Mutating a nanobody against a sigma 54 modulation/S30EA-like ribosomal protein

The target is a sigma 54 modulation/S30EA-like ribosomal protein from Pseudomonadota: MRIKISTDNSMDGSEGLANAIRDLVQNELTNLEDHISSIEVHLSNPVGGTKGETEKHCMLEARLKGQKPTVVTHTALTAEQAAKGAASKMKSSLGSILGKQGDDHQSIRGDLEG

The starting nanobody, numbered sequentially like the target, is: QVQLVESGGGLVQAGDSLRLSCAASGRTSSIVLMAWFRQAPGKEREFVAAILRRSDSTYYADSVRGRFTISKDNAKNTVNLRMNSLKSEDTAIYYCAAGTASVIIMANLEGQVDYWGQGTQVTVSS

Co-folded model of the target and the binder:
Amino acid sequence: MRIKISTDNSMDGSEGLANAIRDLVQNELTNLEDHISSIEVHLSNPVGGTKGETEKHCMLEARLKGQKPTVVTHTALTAEQAAKGAASKMKSSLGSILGKQGDDHQSIRGDLEG
Amino acid sequence: QVQLVESGGGLVQAGDSLRLSCAASGRTSSIVLMAWFRQAPGKEREFVAAILRRSDSTYYADSVRGRFTISKDNAKNTVNLRMNSLKSEDTAIYYCAAGTASVIIMANLEGQVDYWGQGTQVTVSS
């Protein structure tokens, strides 16, 4: 599972922040990693303005192997909180997709069936 | 709420190029992606192309890959569709679409579109 981290020009990015975000996303999605080919994480300020704004925006784009991507977004007071919220939404969404495709022995939600 | 207005449709000959534009207004900060769909007479509406607002990611239907290019100008809240090498099969009403949900599954994109434009006609004569 490859995780790419990027920030837009309105946001300070650092290697420490990128590593923290990669770890958060990796940990949240670890139970699904055999199904995920790639994840892109995009961090920004919601208004595209200045450093130190009160909210941060995270967008995750994840691809299941051989499938079209799923995109999630979340806004929170810190980049880490935004990324964790987005990763949680992604986990739920991908778990639901995999459950509908058959047995969910490698998903995080084995008891949810349509 | 978001309003979408398409422009640039028209009558062209096969092999020609055409550029569609879509301007978004209202609560545009909520837009996660913008897309183009099209509907030919007697057919179901089909996906053409999509672009994410906050990344460089683009997606195309197989029937248009290599001929159509989607692009964006976030400062103007616009999305463009450059259509090259047009064929009679490309004749359709083209709809601009926007998705604002915090979770969008690209395989089901049409059902997750929150806002549609009125459509612009593209007619390709032989």

All structures and binding outcomes here are computer predictions, not measurements.

The first mutant is A101P/A107D, in the nanobody's CDR3, where Ala101 grazes target Thr73 and Ala107 grazes target Lys68. The calculation strongly disfavors it and finds no reliable binding mode. Proline may distort the loop, or aspartate may be hard to accommodate, but the two effects cannot be separated.

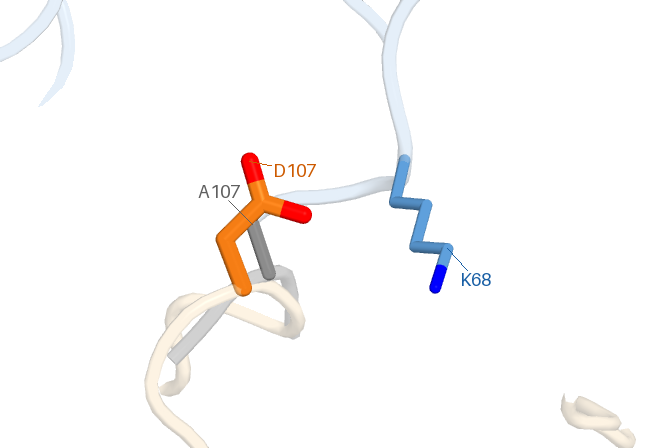
A107D near target Lys68, with the old side chain gray, the new one orange and target residues blue. In every panel, a dashed line is a polar contact in that particular model; only those that persist from model to model count as bonds in the text.

In T100V/S102P, Thr100 has no lasting target contact, while Ser102 hydrogen-bonds to target Lys89 and pairs backbones with target Thr73. This mutant underperforms the parent in silico. Val100 makes no steady contact either, and Pro102 keeps the backbone bond but loses the one to Lys89. In CDR2, nanobody Arg54 also leaves target Met59. Position 102 may prefer a polar side chain.

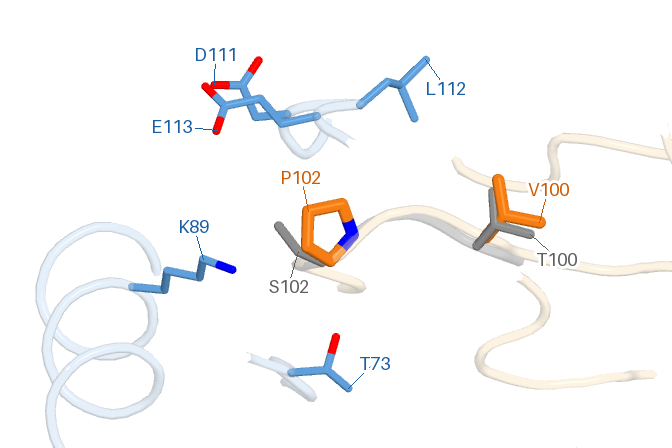
S102P and T100V with target Thr73, Lys89 and Asp111 to Glu113.

L52S/S102P combines the same proline with replacement of CDR2 Leu52, which rests against target Met59, Glu61 and Val71. The predicted loss is large, and the complex cannot be modelled with confidence. Since the previous proline mutant still docked, stripping nonpolar bulk from position 52 probably adds to the damage.

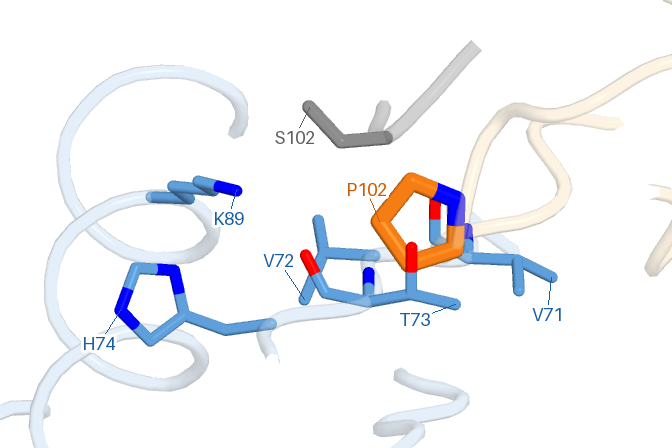
S102P overlaid on the parent's pose, with target Val71 to His74 and Lys89.

R54K/Y59N alters CDR2. Arg54 hydrogen-bonds to target Ser44 and lies against target His57 and Met59, while Tyr59 hydrogen-bonds to target Glu61 and touches Pro69. The mutant is far inferior by the score. Lys54 shifts to target His42, making a backbone hydrogen bond, and stays against Met59. Asn59 touches only target Lys68, apparently too short to reach Glu61.

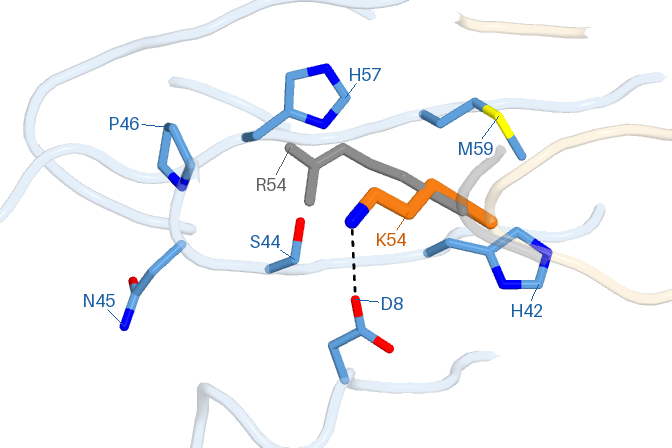
R54K among target His42, Ser44, His57 and Met59.

R54K/A107Y again replaces the arginine beside target Ser44, along with the alanine that brushes target Lys68. It is expected to reduce affinity sharply, and no dependable pose emerges. Lysine may suit position 54 poorly, or tyrosine may crowd position 107.

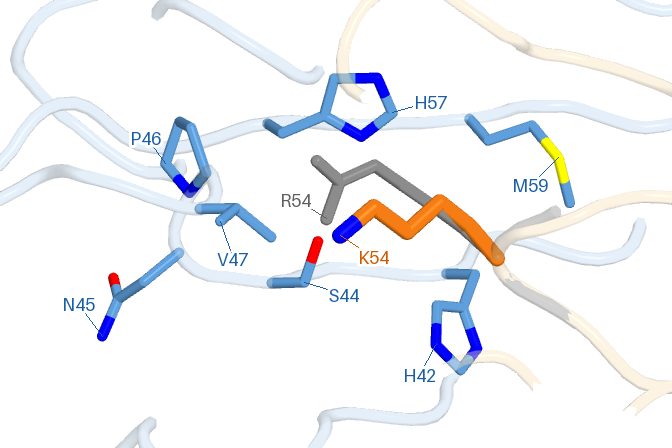
R54K with target His42, Ser44 to Val47, His57 and Met59.

V103F/M106V changes the CDR3 stretch that runs along the target's strand. Val103 contacts target Val72 and Lys89, and Met106 lies against target Pro69, their backbones hydrogen-bonded. The mutant is heavily disfavored by the calculation, with no credible docking. One possibility is that phenylalanine is too large to let the backbones meet.

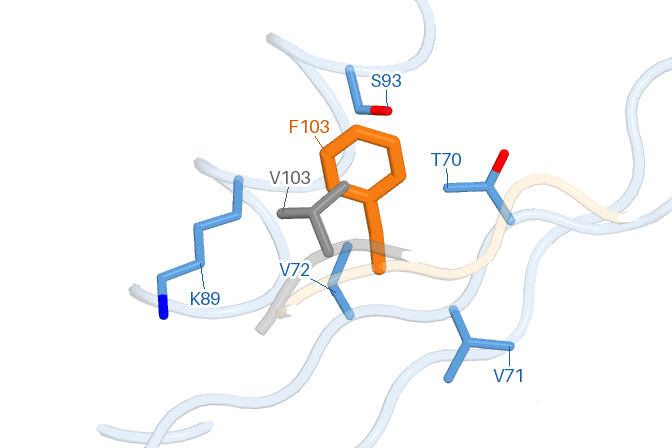
V103F overlaid on the parent's pose, with target Thr70 to Val72, Lys89 and Ser93.

I104V/I105F falls in the same stretch, where Ile104 pairs backbones with target Val71 and Ile105 meets Ile97 on the target's helix. It underperforms badly in silico, and its placement is uncertain. A rigid ring may not fit beside the helix, though shortening residue 104 could also matter.

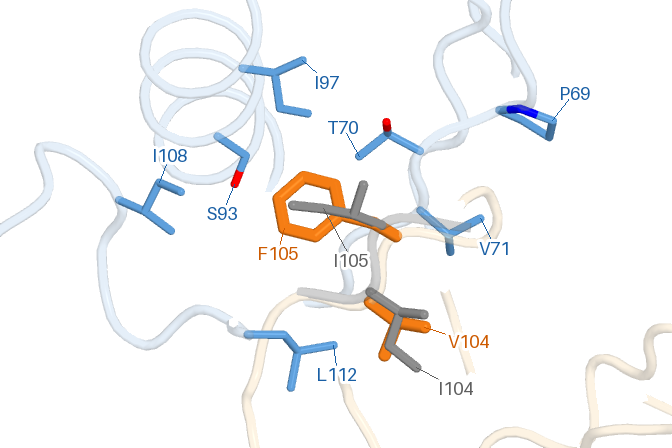
I105F and I104V near target Pro69 to Val71, Ser93 and Ile97.

V32R/I105R replaces CDR1 Val32, which leans on target Thr73, and the isoleucine against target Ile97. The result is a predicted loss. Arg32 only skims Thr73. Arg105 keeps the Ile97 contact and hydrogen-bonds to target Ser93, but approaches target Lys100, whose like charge may repel it. CDR2 also loses contacts with target Ser44, Met59 and Val71.

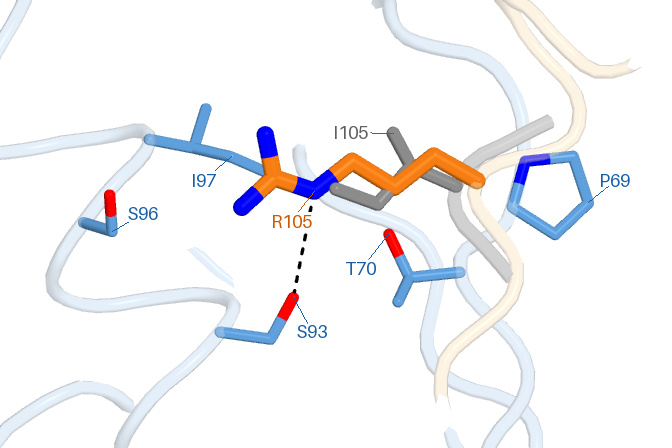
I105R with target Pro69, Thr70, Ser93, Ser96 and Ile97.

V32I/A107G enlarges the valine against target Thr73 and trims the alanine near target Lys68. It is inferior to the parent by the score. Ile32 still meets Thr73, Gly107 faintly touches target Lys68 and Pro69, and nanobody Arg54 leaves target Met59. These small shifts do not clearly explain the result.

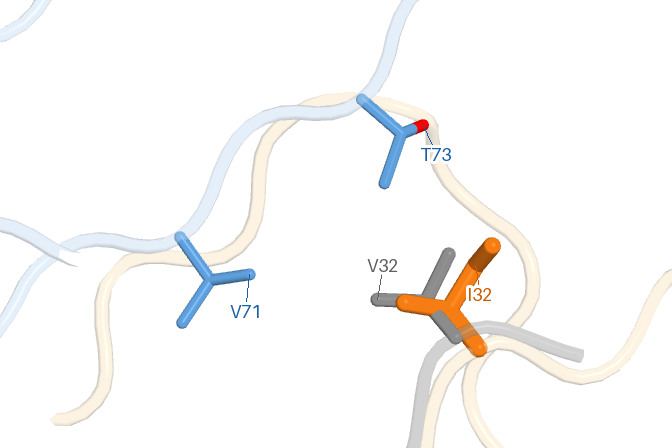
V32I beside target Val71 and Thr73.

L52M/S102H replaces the leucine over target Met59, Glu61 and Val71 and the serine bonded to target Thr73 and Lys89. It is expected to enhance affinity and becomes the parent. Met52 covers Met59 and Val71. His102 gives up Lys89 but adds a hydrogen bond to Thr73 alongside the backbone pairing. Nanobody Ser57 trades its bond to Glu61 for contact with Met59, nanobody Tyr59 reaches Val71, and nanobody Val32 and Arg54 release Thr73 and Met59, respectively. The added bond or methionine's flexible fit could account for the gain.

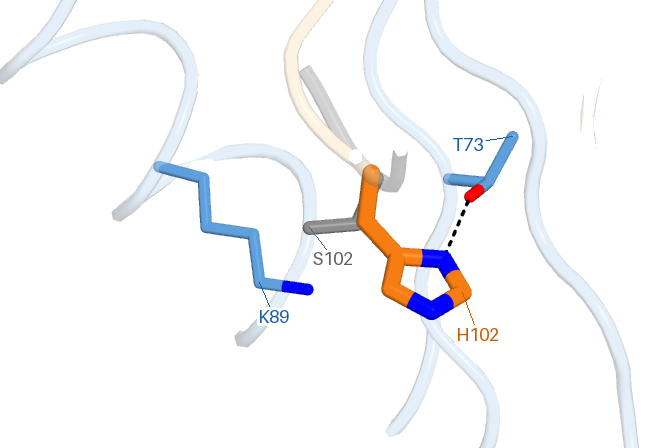
S102H with target Thr73 and Lys89.

In this parent, Arg54 lies against target Pro46 and His57, and Ile105 against target Ile97. R54M/I105Q is favored by the calculation and is carried forward. Met54 keeps both contacts and gains a backbone hydrogen bond to target Ser44, while Gln105 still meets Ile97. Both are flexible and uncharged, which may suit these sites, but neither can be credited alone.

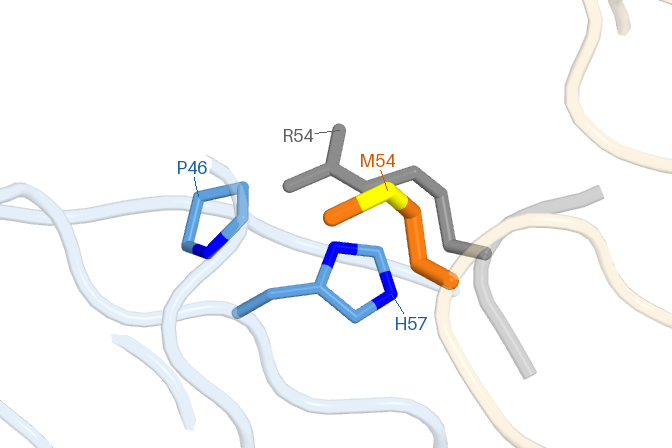
R54M against target Pro46 and His57.

S57R/Y59A replaces the serine touching target Met59 and the tyrosine that hydrogen-bonds to target Glu61 and contacts Pro69. A large loss is predicted. Arg57 forms a salt bridge with Glu61 but sits near the like charge of target Arg63. Ala59 makes no lasting contact, and nanobody Val103 leaves target Lys89. The new bridge apparently cannot offset these costs.

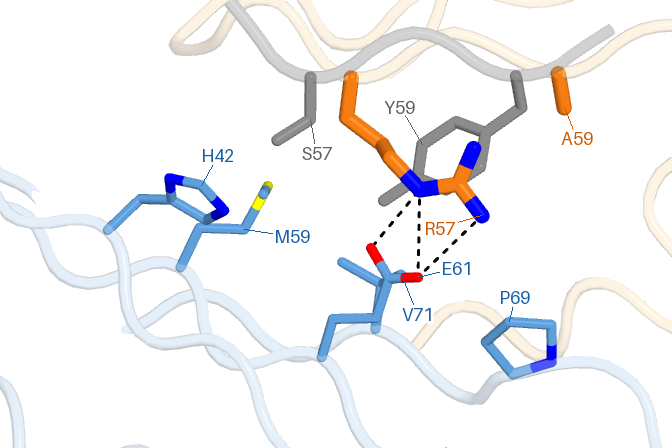
S57R and Y59A with target His42, Met59, Glu61, Pro69 and Val71.

Y59W/I104T exchanges the tyrosine bonded to target Glu61 and the isoleucine paired with target Val71. The mutant is far inferior by the score. Trp59 touches Glu61 and Val71 without the hydrogen bond, while Thr104 preserves the backbone pairing. Aromatic bulk may be no substitute for the tyrosine hydroxyl.

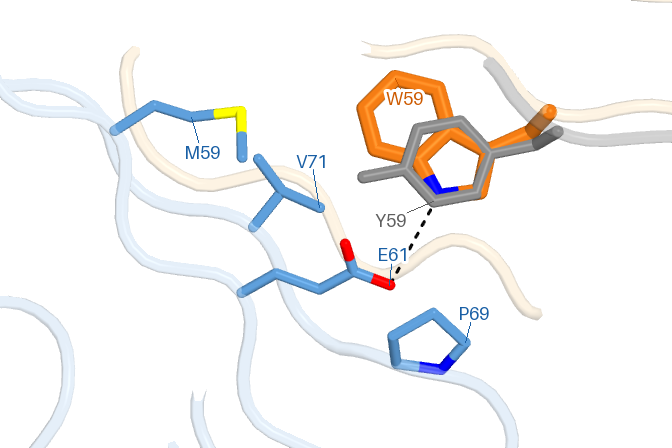
Y59W with target Met59, Glu61, Pro69 and Val71.

S55A/S57K changes two CDR2 serines. Ser55 hardly reaches target His42 and Met59, and Ser57 rests on Met59. This mutant outperforms the parent in silico and replaces it. Ala55 settles against His42 and Met59, while Lys57 keeps its Met59 contact and forms salt bridges with target Glu40 and Glu61. Lysine seems well matched here, offering a hydrocarbon stem to the methionine and a positive tip to the glutamates, with nanobody Tyr59 still in place.

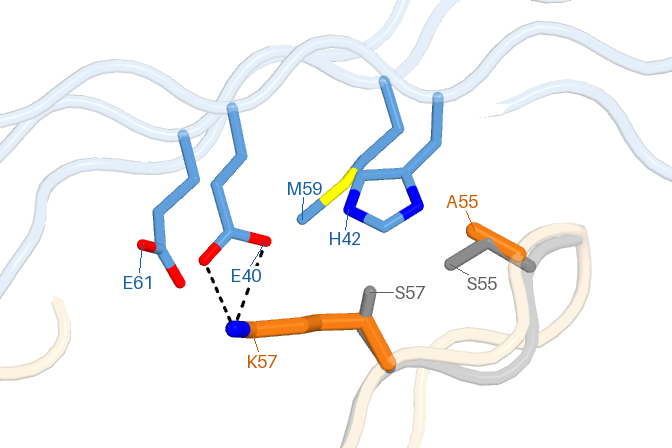
S57K and S55A with target Glu40, His42, Met59 and Glu61.

Y59F/I104A removes the hydroxyl bonded to target Glu61 and shortens the residue paired with target Val71. It is expected to reduce affinity greatly. Phe59 contacts target Glu61, Pro69 and Val71, Ala104 keeps the backbone bond, and nanobody Val103 loses target Lys89. Every replacement of Tyr59 forfeits the Glu61 hydrogen bond, suggesting that it matters, although each comes with a second mutation.

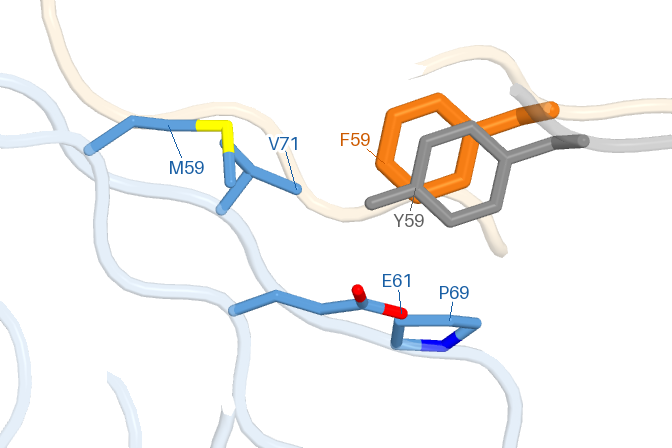
Y59F with target Met59, Glu61, Pro69 and Val71.

M54F/K57S replaces the methionine at target Ser44, Pro46 and His57 and the lysine bridging target Glu40 and Glu61. The calculation disfavors it. Phe54 reproduces the methionine's contacts, whereas Ser57 retains only target Met59, so the missing salt bridges are the likelier cause.

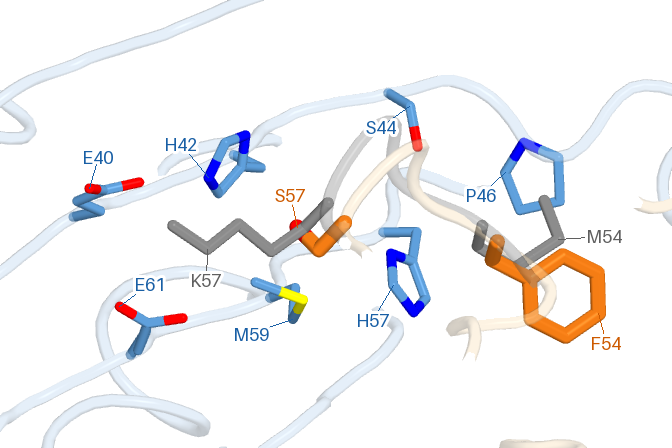
M54F and K57S with target Glu40, Ser44, Pro46, His57 and Glu61.

V103I/I104S changes the valine against target Val72 and Lys89 and the isoleucine paired with target Val71. It underperforms the parent in silico. The same contacts persist, so they do not explain the loss. Ile104 may help shape the loop, since every mutant that shortens it fares worse.

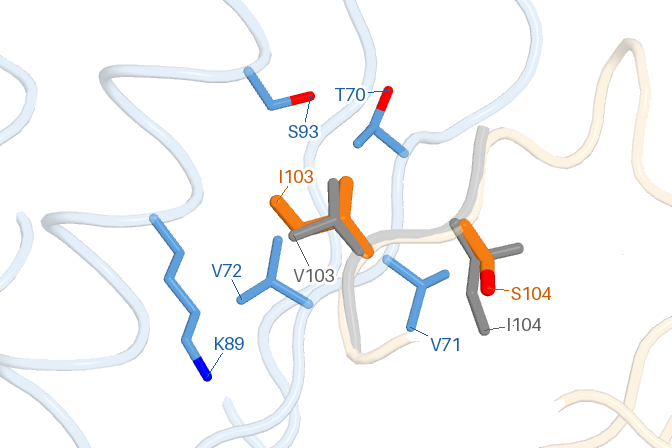
V103I and I104S with target Thr70 to Val72, Lys89 and Ser93.

The best design carries L52M/R54M/S55A/S57K/S102H/I105Q. It has a confidently modelled interface and is far superior to the start by the score: QVQLVESGGGLVQAGDSLRLSCAASGRTSSIVLMAWFRQAPGKEREFVAAIMRMADKTYYADSVRGRFTISKDNAKNTVNLRMNSLKSEDTAIYYCAAGTAHVIQMANLEGQVDYWGQGTQVTVSS

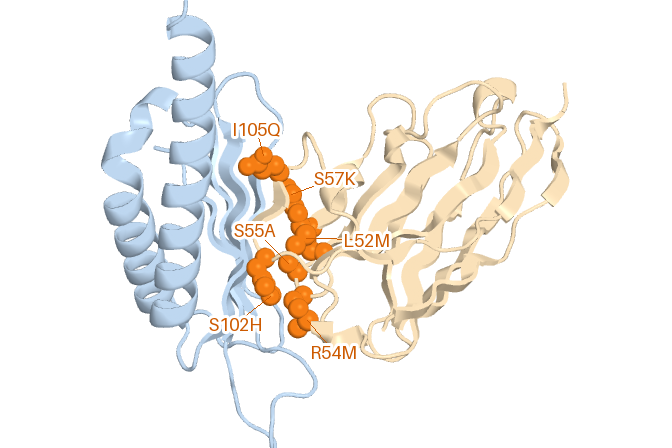
The final complex, with the target pale blue, the nanobody pale orange and the mutated side chains as orange spheres.

For this target, the predictions favor a CDR3 that pairs its backbone with target Pro69, Val71 and Thr73 through nanobody positions 106, 104 and 102. The preferred side chains are a hydrogen-bonding histidine at 102, a compact valine at 103, isoleucine at 104, a flexible, uncharged glutamine at 105 against target Ile97, and methionine at 106.

In CDR2, they favor methionine at 52 over target Met59 and Val71, methionine at 54 against target Pro46 and His57, and a small alanine at 55 beside target His42. The target's acidic pair, Glu40 and Glu61, is best met by lysine at 57, with tyrosine at 59 bonding to Glu61.

With the caution that all mutations were tested in pairs, the predictions argue against proline at 101 or 102, aromatic rings at 103 or 105, positive charge near target Lys100, smaller residues at 52 or 104, and replacing nanobody Tyr59 or Ala107.